How does an antibody grip a surface that mixes exposed hydrophobic side chains with lysines and carboxylates? It must cover the greasy parts while offering partners to the polar groups it strips of water. That is the problem posed by this archaeal AbrB/MazE/SpoVT family DNA-binding domain-containing protein.

The target: MNQLKRKVYKRGSSYEVTIPKSLLWNLDIEKKYCIVFKREKNKWKFKFELLKNKKEKIGELWRRVYKRGSSYETTLPLPILFNLDLKKKYFAVFDSDLSIELERGDDK

The starting antibody Fv: VH: EVQLQQSGAELVRAGSSVKMSCKASGYTFAYKTMNWVKQRPGQGLEWIGYILPDSGSTKYNEKFKGKTTLTVDKSSSTAYMQLRSLTSEDSAVYFCARSRIHGFSYIIDYWGQGTTLTVSS VL: DIQMTQTTSSLSASLGDRVTISCRASQDIDNYLNWYQQKPDGTVSLLIYYADELQSGVPSRFSGSGSGTDYSLTISNLEQEDIATYFCQQSKDTPYTFGGGTKLEIK

Every structure here is computed, and every verdict on binding comes from a predicted interface, with nothing measured. Numbering is sequential along each chain; H: and L: mark the antibody's heavy and light chains, and unprefixed residues are the target's. Each mutant is built on and compared with the template, the best design so far.

What does H:p.Tyr50Arg do in CDR-H2?

Prediction: computed binding goes down sharply. The tyrosine packs against Ser96 and hydrogen-bonds to it and to the Ser96–Asp97 backbone. With arginine, the antibody cannot be placed reliably. A positive charge near Asp97 looks attractive, but a flexible chain probably substitutes poorly for a ring.

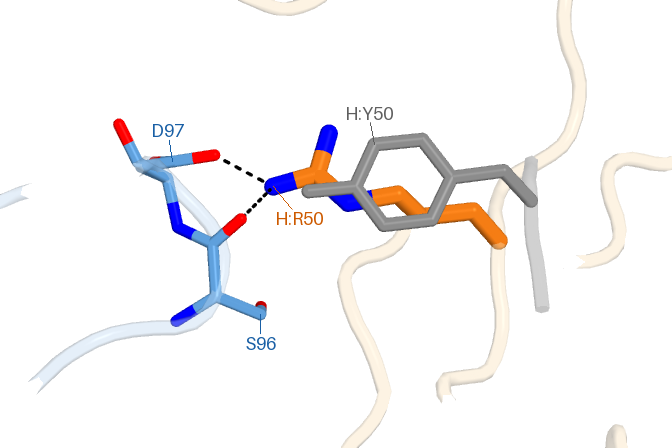
H:p.Tyr50Arg beside Ser96 and Asp97, with the old side chain gray, the new one orange and target residues blue. Throughout, dashed lines are the polar contacts of just the one model drawn; the description keeps to bonds found in a majority of the models.

What follows from H:p.Lys59Ala, in the same loop?

Prediction: down goes computed binding, a long way. The lysine forms a salt bridge with Asp95, which alanine cannot, and no dependable pose remains. This acidic stretch seems to favor a positive neighbor.

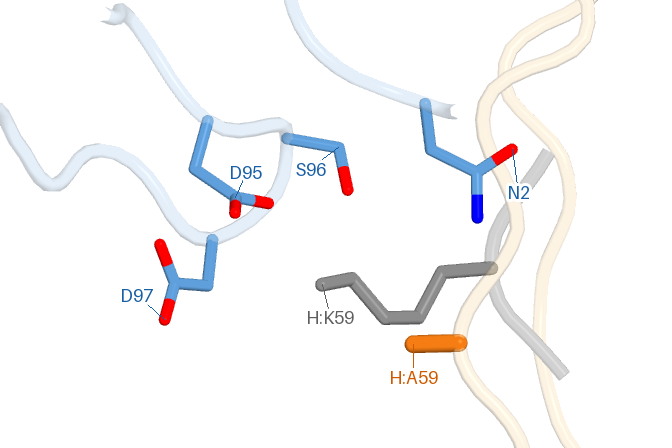
H:p.Lys59Ala near Asp95, Ser96 and Asp97.

And next door, H:p.Thr58Glu?

Prediction: computed binding goes down. The threonine has no lasting target contact and the mutant's pose is uncertain, so contacts offer no explanation. Repulsion from the target's aspartates is only a guess.

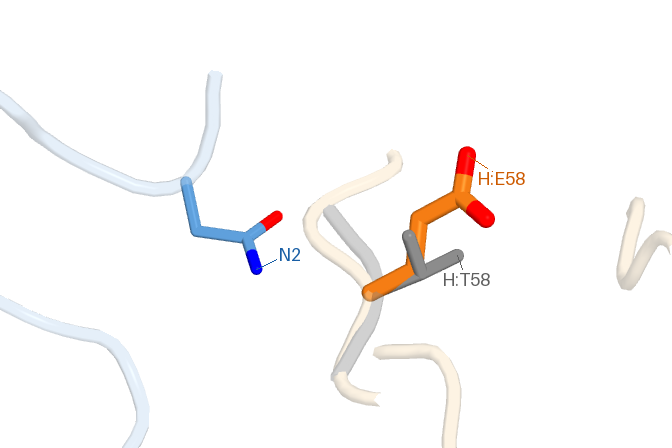
H:p.Thr58Glu near Asn2, laid onto the template's pose.

How does CDR-H3 respond to H:p.Gly103Ser/H:p.Phe104His?

Prediction: computed binding goes far down. The glycine only grazes Lys47, but the phenylalanine lies against Val36, Lys38, Lys45, Phe46 and Lys47. The mutant finds no convincing pose. Histidine may be too polar for this patch, though serine could also distort the loop.

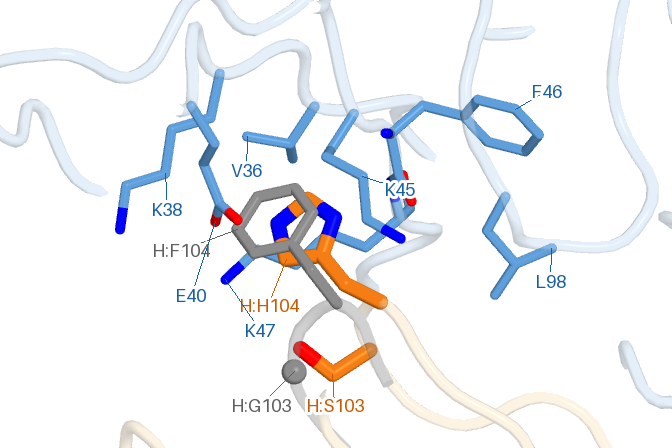
H:p.Gly103Ser/H:p.Phe104His with Val36, Lys38, Lys45, Phe46 and Lys47.

What about H:p.Lys32Tyr/H:p.Tyr50Trp/H:p.Phe104Trp, one mutation in each heavy-chain CDR?

Prediction: computed binding goes up, and this becomes the template. Where lysine merely brushed Trp25, H:Tyr32 packs against it and hydrogen-bonds to Trp25 and Asn26. H:Trp50 loses the backbone bonds but keeps a bond to Ser96 and also packs on Asp97. H:Trp104 covers the same patch as phenylalanine.

The pose shifts, adding contacts with Ser22 and breaking two salt bridges, H:Lys59 to Asp95 and L:Asp30 to Lys38. Neither bridge is indispensable, then. Broader aromatic packing may compensate, but no single mutation can claim the gain.

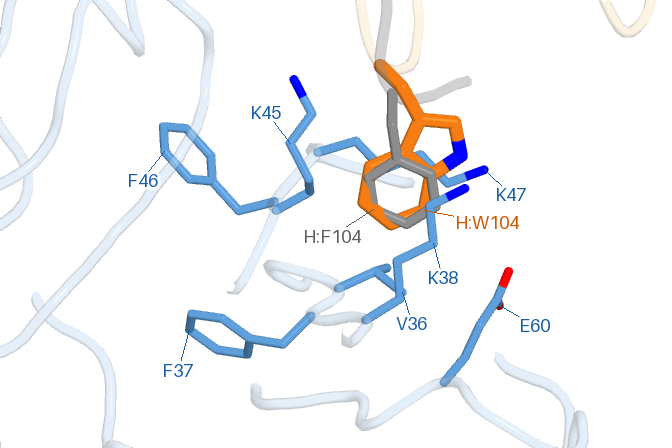
H:p.Phe104Trp among Val36, Lys38, Lys45, Phe46 and Lys47.

Where does H:p.Lys32Tyr's position lead when it changes again, in H:p.Tyr32Asp/H:p.Leu52Val/H:p.Ser57Glu?

Prediction: computed binding goes steeply down. H:Asp32 loses the tyrosine's hydrogen bonds and hardly reaches Trp25. The shorter H:Val52 leaves Ser22 and only skims Ser96. H:Glu57 still bonds to Ser96, but replaces a hydrogen bond to Asp95 with a nearby like charge. Any of these could contribute.

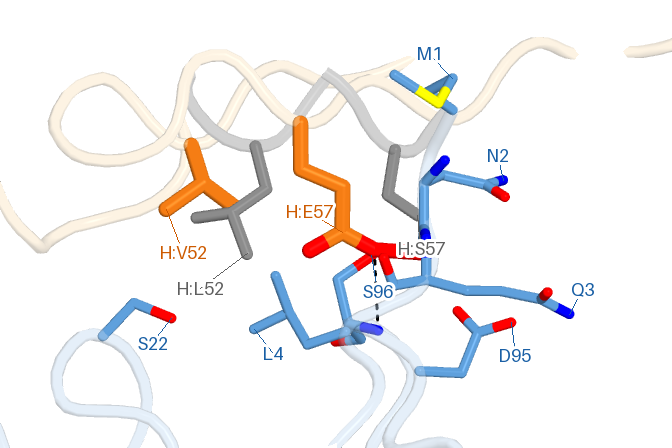
H:p.Leu52Val/H:p.Ser57Glu near Ser22, Asp95 and Ser96.

What comes of H:p.Asp54Thr/L:p.Lys92Tyr?

Prediction: this pair sends computed binding down. Threonine packs on Ser22 and Trp25 but lacks the aspartate's hydrogen bond to Ser22. In CDR-L3, tyrosine removes a like charge near Lys38, yet trades the Glu40 salt bridge for a hydrogen bond and packing. The two charged interactions may be worth more than their replacements.

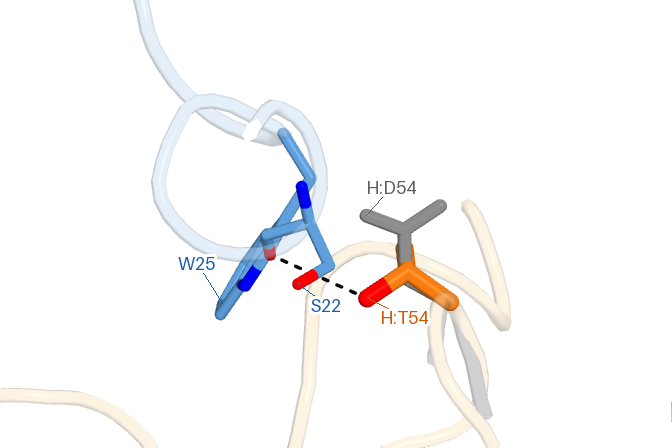
H:p.Asp54Thr beside Ser22 and Trp25, with the old binder laid onto the new pose.

How does H:p.Trp50Phe/H:p.Ser55Asn/L:p.Lys92Gly fare?

Prediction: computed binding goes down heavily, and the pose is unresolved. Phenylalanine cannot make tryptophan's hydrogen bond to Ser96, asparagine enlarges a residue resting on Leu4, and glycine cannot pair with Glu40. Their shares of the loss are unknown.

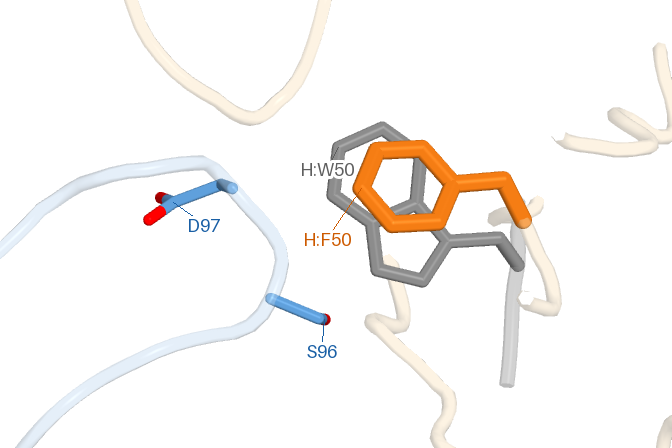
H:p.Trp50Phe beside Ser96 and Asp97.

What does one added methyl group do in H:p.Ser55Thr?

Prediction: it takes computed binding down. Threonine keeps serine's contact with Leu4 and adds Gln3. Elsewhere, H:Lys59 gains a salt bridge to Asp97 while H:Ser57 loses its bond to Asp95. Perhaps the branched side chain nudges the loop; the contacts do not settle it.

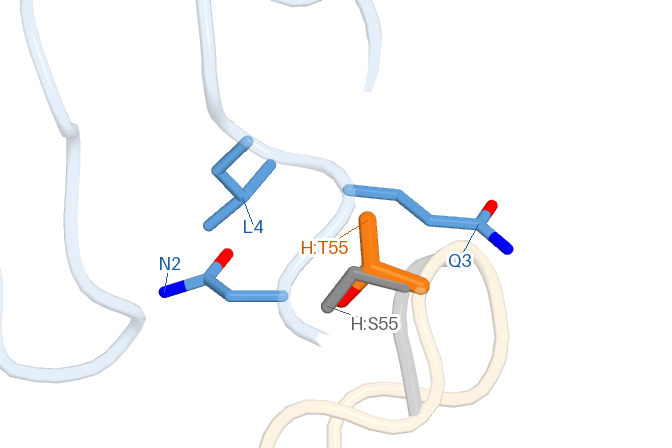
H:p.Ser55Thr beside Gln3 and Leu4.

What happens with H:p.Leu52Thr/H:p.Ile101Asp?

Prediction: computed binding goes far down, leaving no trustworthy pose. The leucine packs on Ser22 and Ser96, and the CDR-H3 isoleucine on Leu23 and Leu98. Threonine offers less surface, and a carboxylate between two leucines would probably be costly to dehydrate.

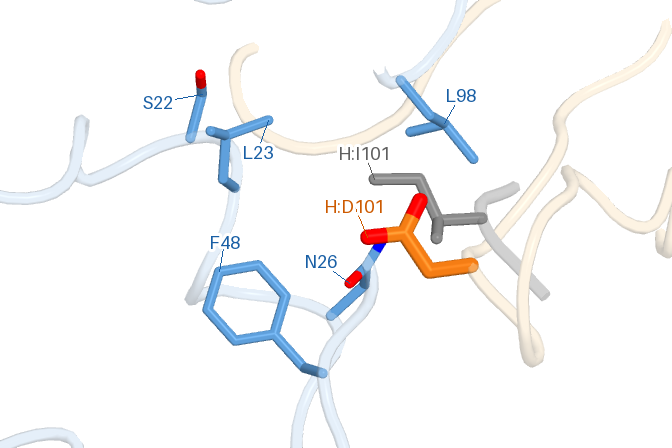
H:p.Ile101Asp near Leu23 and Leu98.

Further along CDR-H3, what of H:p.Tyr106Arg?

Prediction: up goes computed binding, giving a new template. Arginine keeps tyrosine's hydrogen bond to the Ser96 backbone but gives up its packing on Ser96 and Leu98. Meanwhile H:Lys59 gains salt bridges to Asp95 and Asp97. The ring is dispensable here, and extra positive charge plausibly suits the acidic surroundings.

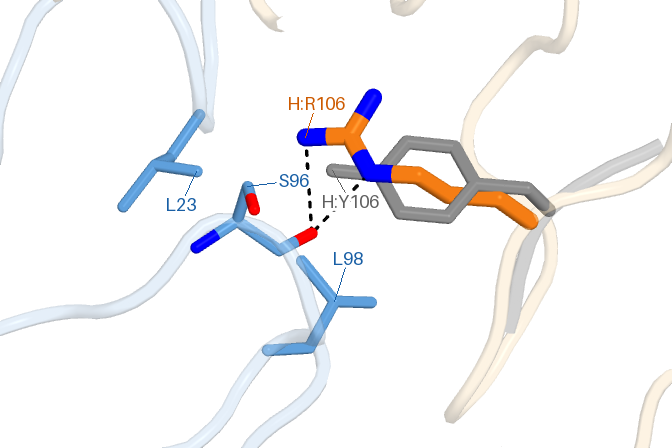
H:p.Tyr106Arg near Ser96 and Leu98.

What is the effect of H:p.Asp54Thr/H:p.Trp104Phe?

Prediction: computed binding goes down. Phenylalanine retains tryptophan's backbone bond to Lys45 and its packing, except on Phe37. Threonine again lacks the Ser22 hydrogen bond, and H:Tyr31 and H:Leu52 leave Ser22, although the light chain gains salt bridges. Both mutants carrying H:Thr54 decline, which casts suspicion on it without isolating it.

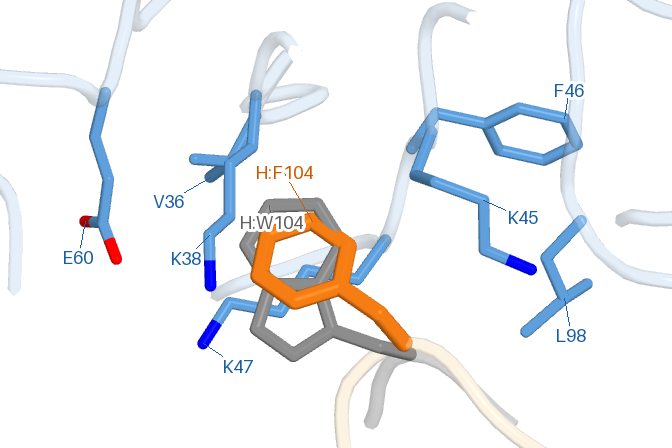
H:p.Trp104Phe with Val36, Lys38, Lys45, Phe46 and Lys47.

And H:p.Trp50Leu/H:p.Trp104Glu?

Prediction: computed binding goes down drastically, with no credible pose. Leucine lacks the ring and the hydrogen-bond donor that engage Ser96. Glutamate might seem to suit Lys38, Lys45 and Lys47, but the ring it replaces probably exploits their hydrocarbon stems, along with Val36 and Phe46.

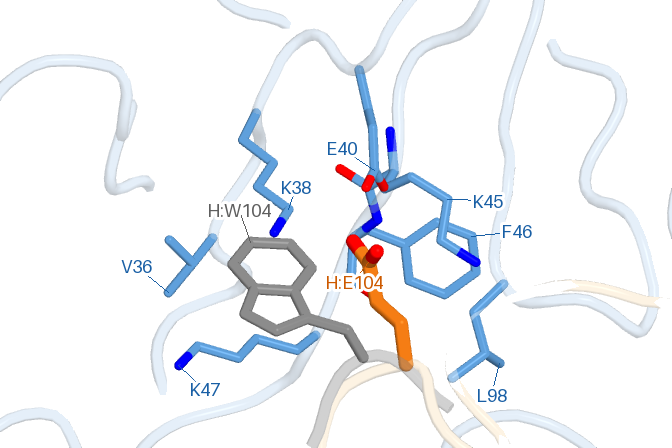
H:p.Trp104Glu near Lys38, Lys45 and Lys47, laid onto the template's pose.

What does H:p.Tyr31Ser/H:p.Leu52Phe bring?

Prediction: computed binding holds about level, and the template stays. In CDR-H1, serine still touches Ser22 and Trp25 but loses tyrosine's contact with Lys21. Phenylalanine adds Leu4 and Leu23 to leucine's contacts. A loss and a gain may cancel, or both may be small.

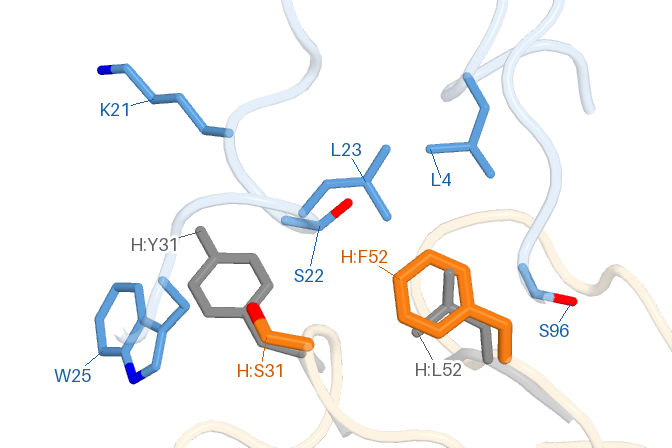
H:p.Tyr31Ser/H:p.Leu52Phe with Leu4, Lys21, Ser22, Leu23 and Trp25.

How about H:p.Ile101Leu/H:p.Trp104Gln?

Prediction: computed binding goes a long way down, and the placement is uncertain. Leucine reshapes the side chain facing Leu23 and Leu98, while glutamine removes the ring from the Val36–Phe46 patch. Every polar replacement at H:104 accompanies a large loss, though always alongside another mutation.

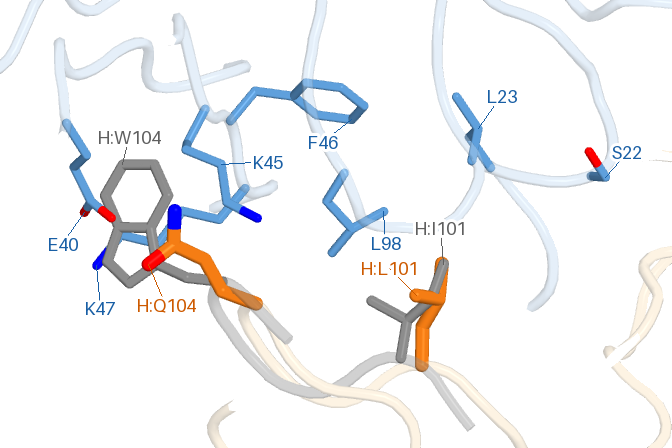
H:p.Ile101Leu/H:p.Trp104Gln near Leu23, Phe46 and Leu98.

What results from H:p.Leu52Phe/L:p.Lys92Arg?

Prediction: computed binding goes up, and the mutant becomes the template. H:Phe52 keeps Ser22 and Ser96 and extends to Leu4. L:Arg92, like lysine, pairs with Glu40 while lying near Lys38. H:Tyr32 gains a hydrogen bond to Trp25, and H:Lys59 loses Asp95 but keeps Asp97. The ring may fill its space better, particularly with H:Tyr31 retained, but arginine's contribution cannot be separated.

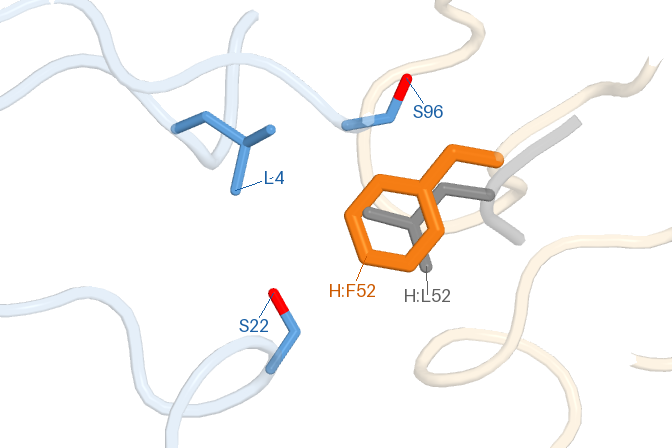
H:p.Leu52Phe among Leu4, Ser22 and Ser96.

This template is the best design overall, with a confidently modelled interface and computed binding far above the start. It carries H:p.Lys32Tyr/H:p.Tyr50Trp/H:p.Leu52Phe/H:p.Phe104Trp/H:p.Tyr106Arg/L:p.Lys92Arg.

Its sequence: VH: EVQLQQSGAELVRAGSSVKMSCKASGYTFAYYTMNWVKQRPGQGLEWIGWIFPDSGSTKYNEKFKGKTTLTVDKSSSTAYMQLRSLTSEDSAVYFCARSRIHGWSRIIDYWGQGTTLTVSS VL: DIQMTQTTSSLSASLGDRVTISCRASQDIDNYLNWYQQKPDGTVSLLIYYADELQSGVPSRFSGSGSGTDYSLTISNLEQEDIATYFCQQSRDTPYTFGGGTKLEIK

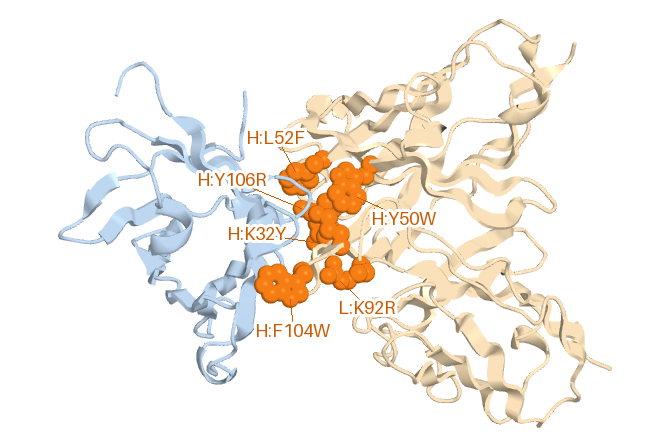
The final complex, target pale blue and binder pale orange, with side chains that differ from the start as orange spheres.

So what does this target want? The predictions favor an interface carried mainly by heavy-chain aromatics: a large ring at H:104 over Val36, Phe46 and the neighboring lysines, hydrogen-bonding rings at H:32 for Trp25 and Asn26 and at H:50 for Ser96, and a bulky hydrophobic side chain at H:52. Around these, they favor isoleucine at H:101, aspartate at H:54 for Ser22, a small serine at H:55, and positive charge at H:59, H:106 and L:92.

They disfavor polar replacements at H:101 and H:104, shrinking H:50 or H:52, and acids at H:57 or H:58. Much of this rests on combined mutations, so the overall pattern is firmer than any one position's share.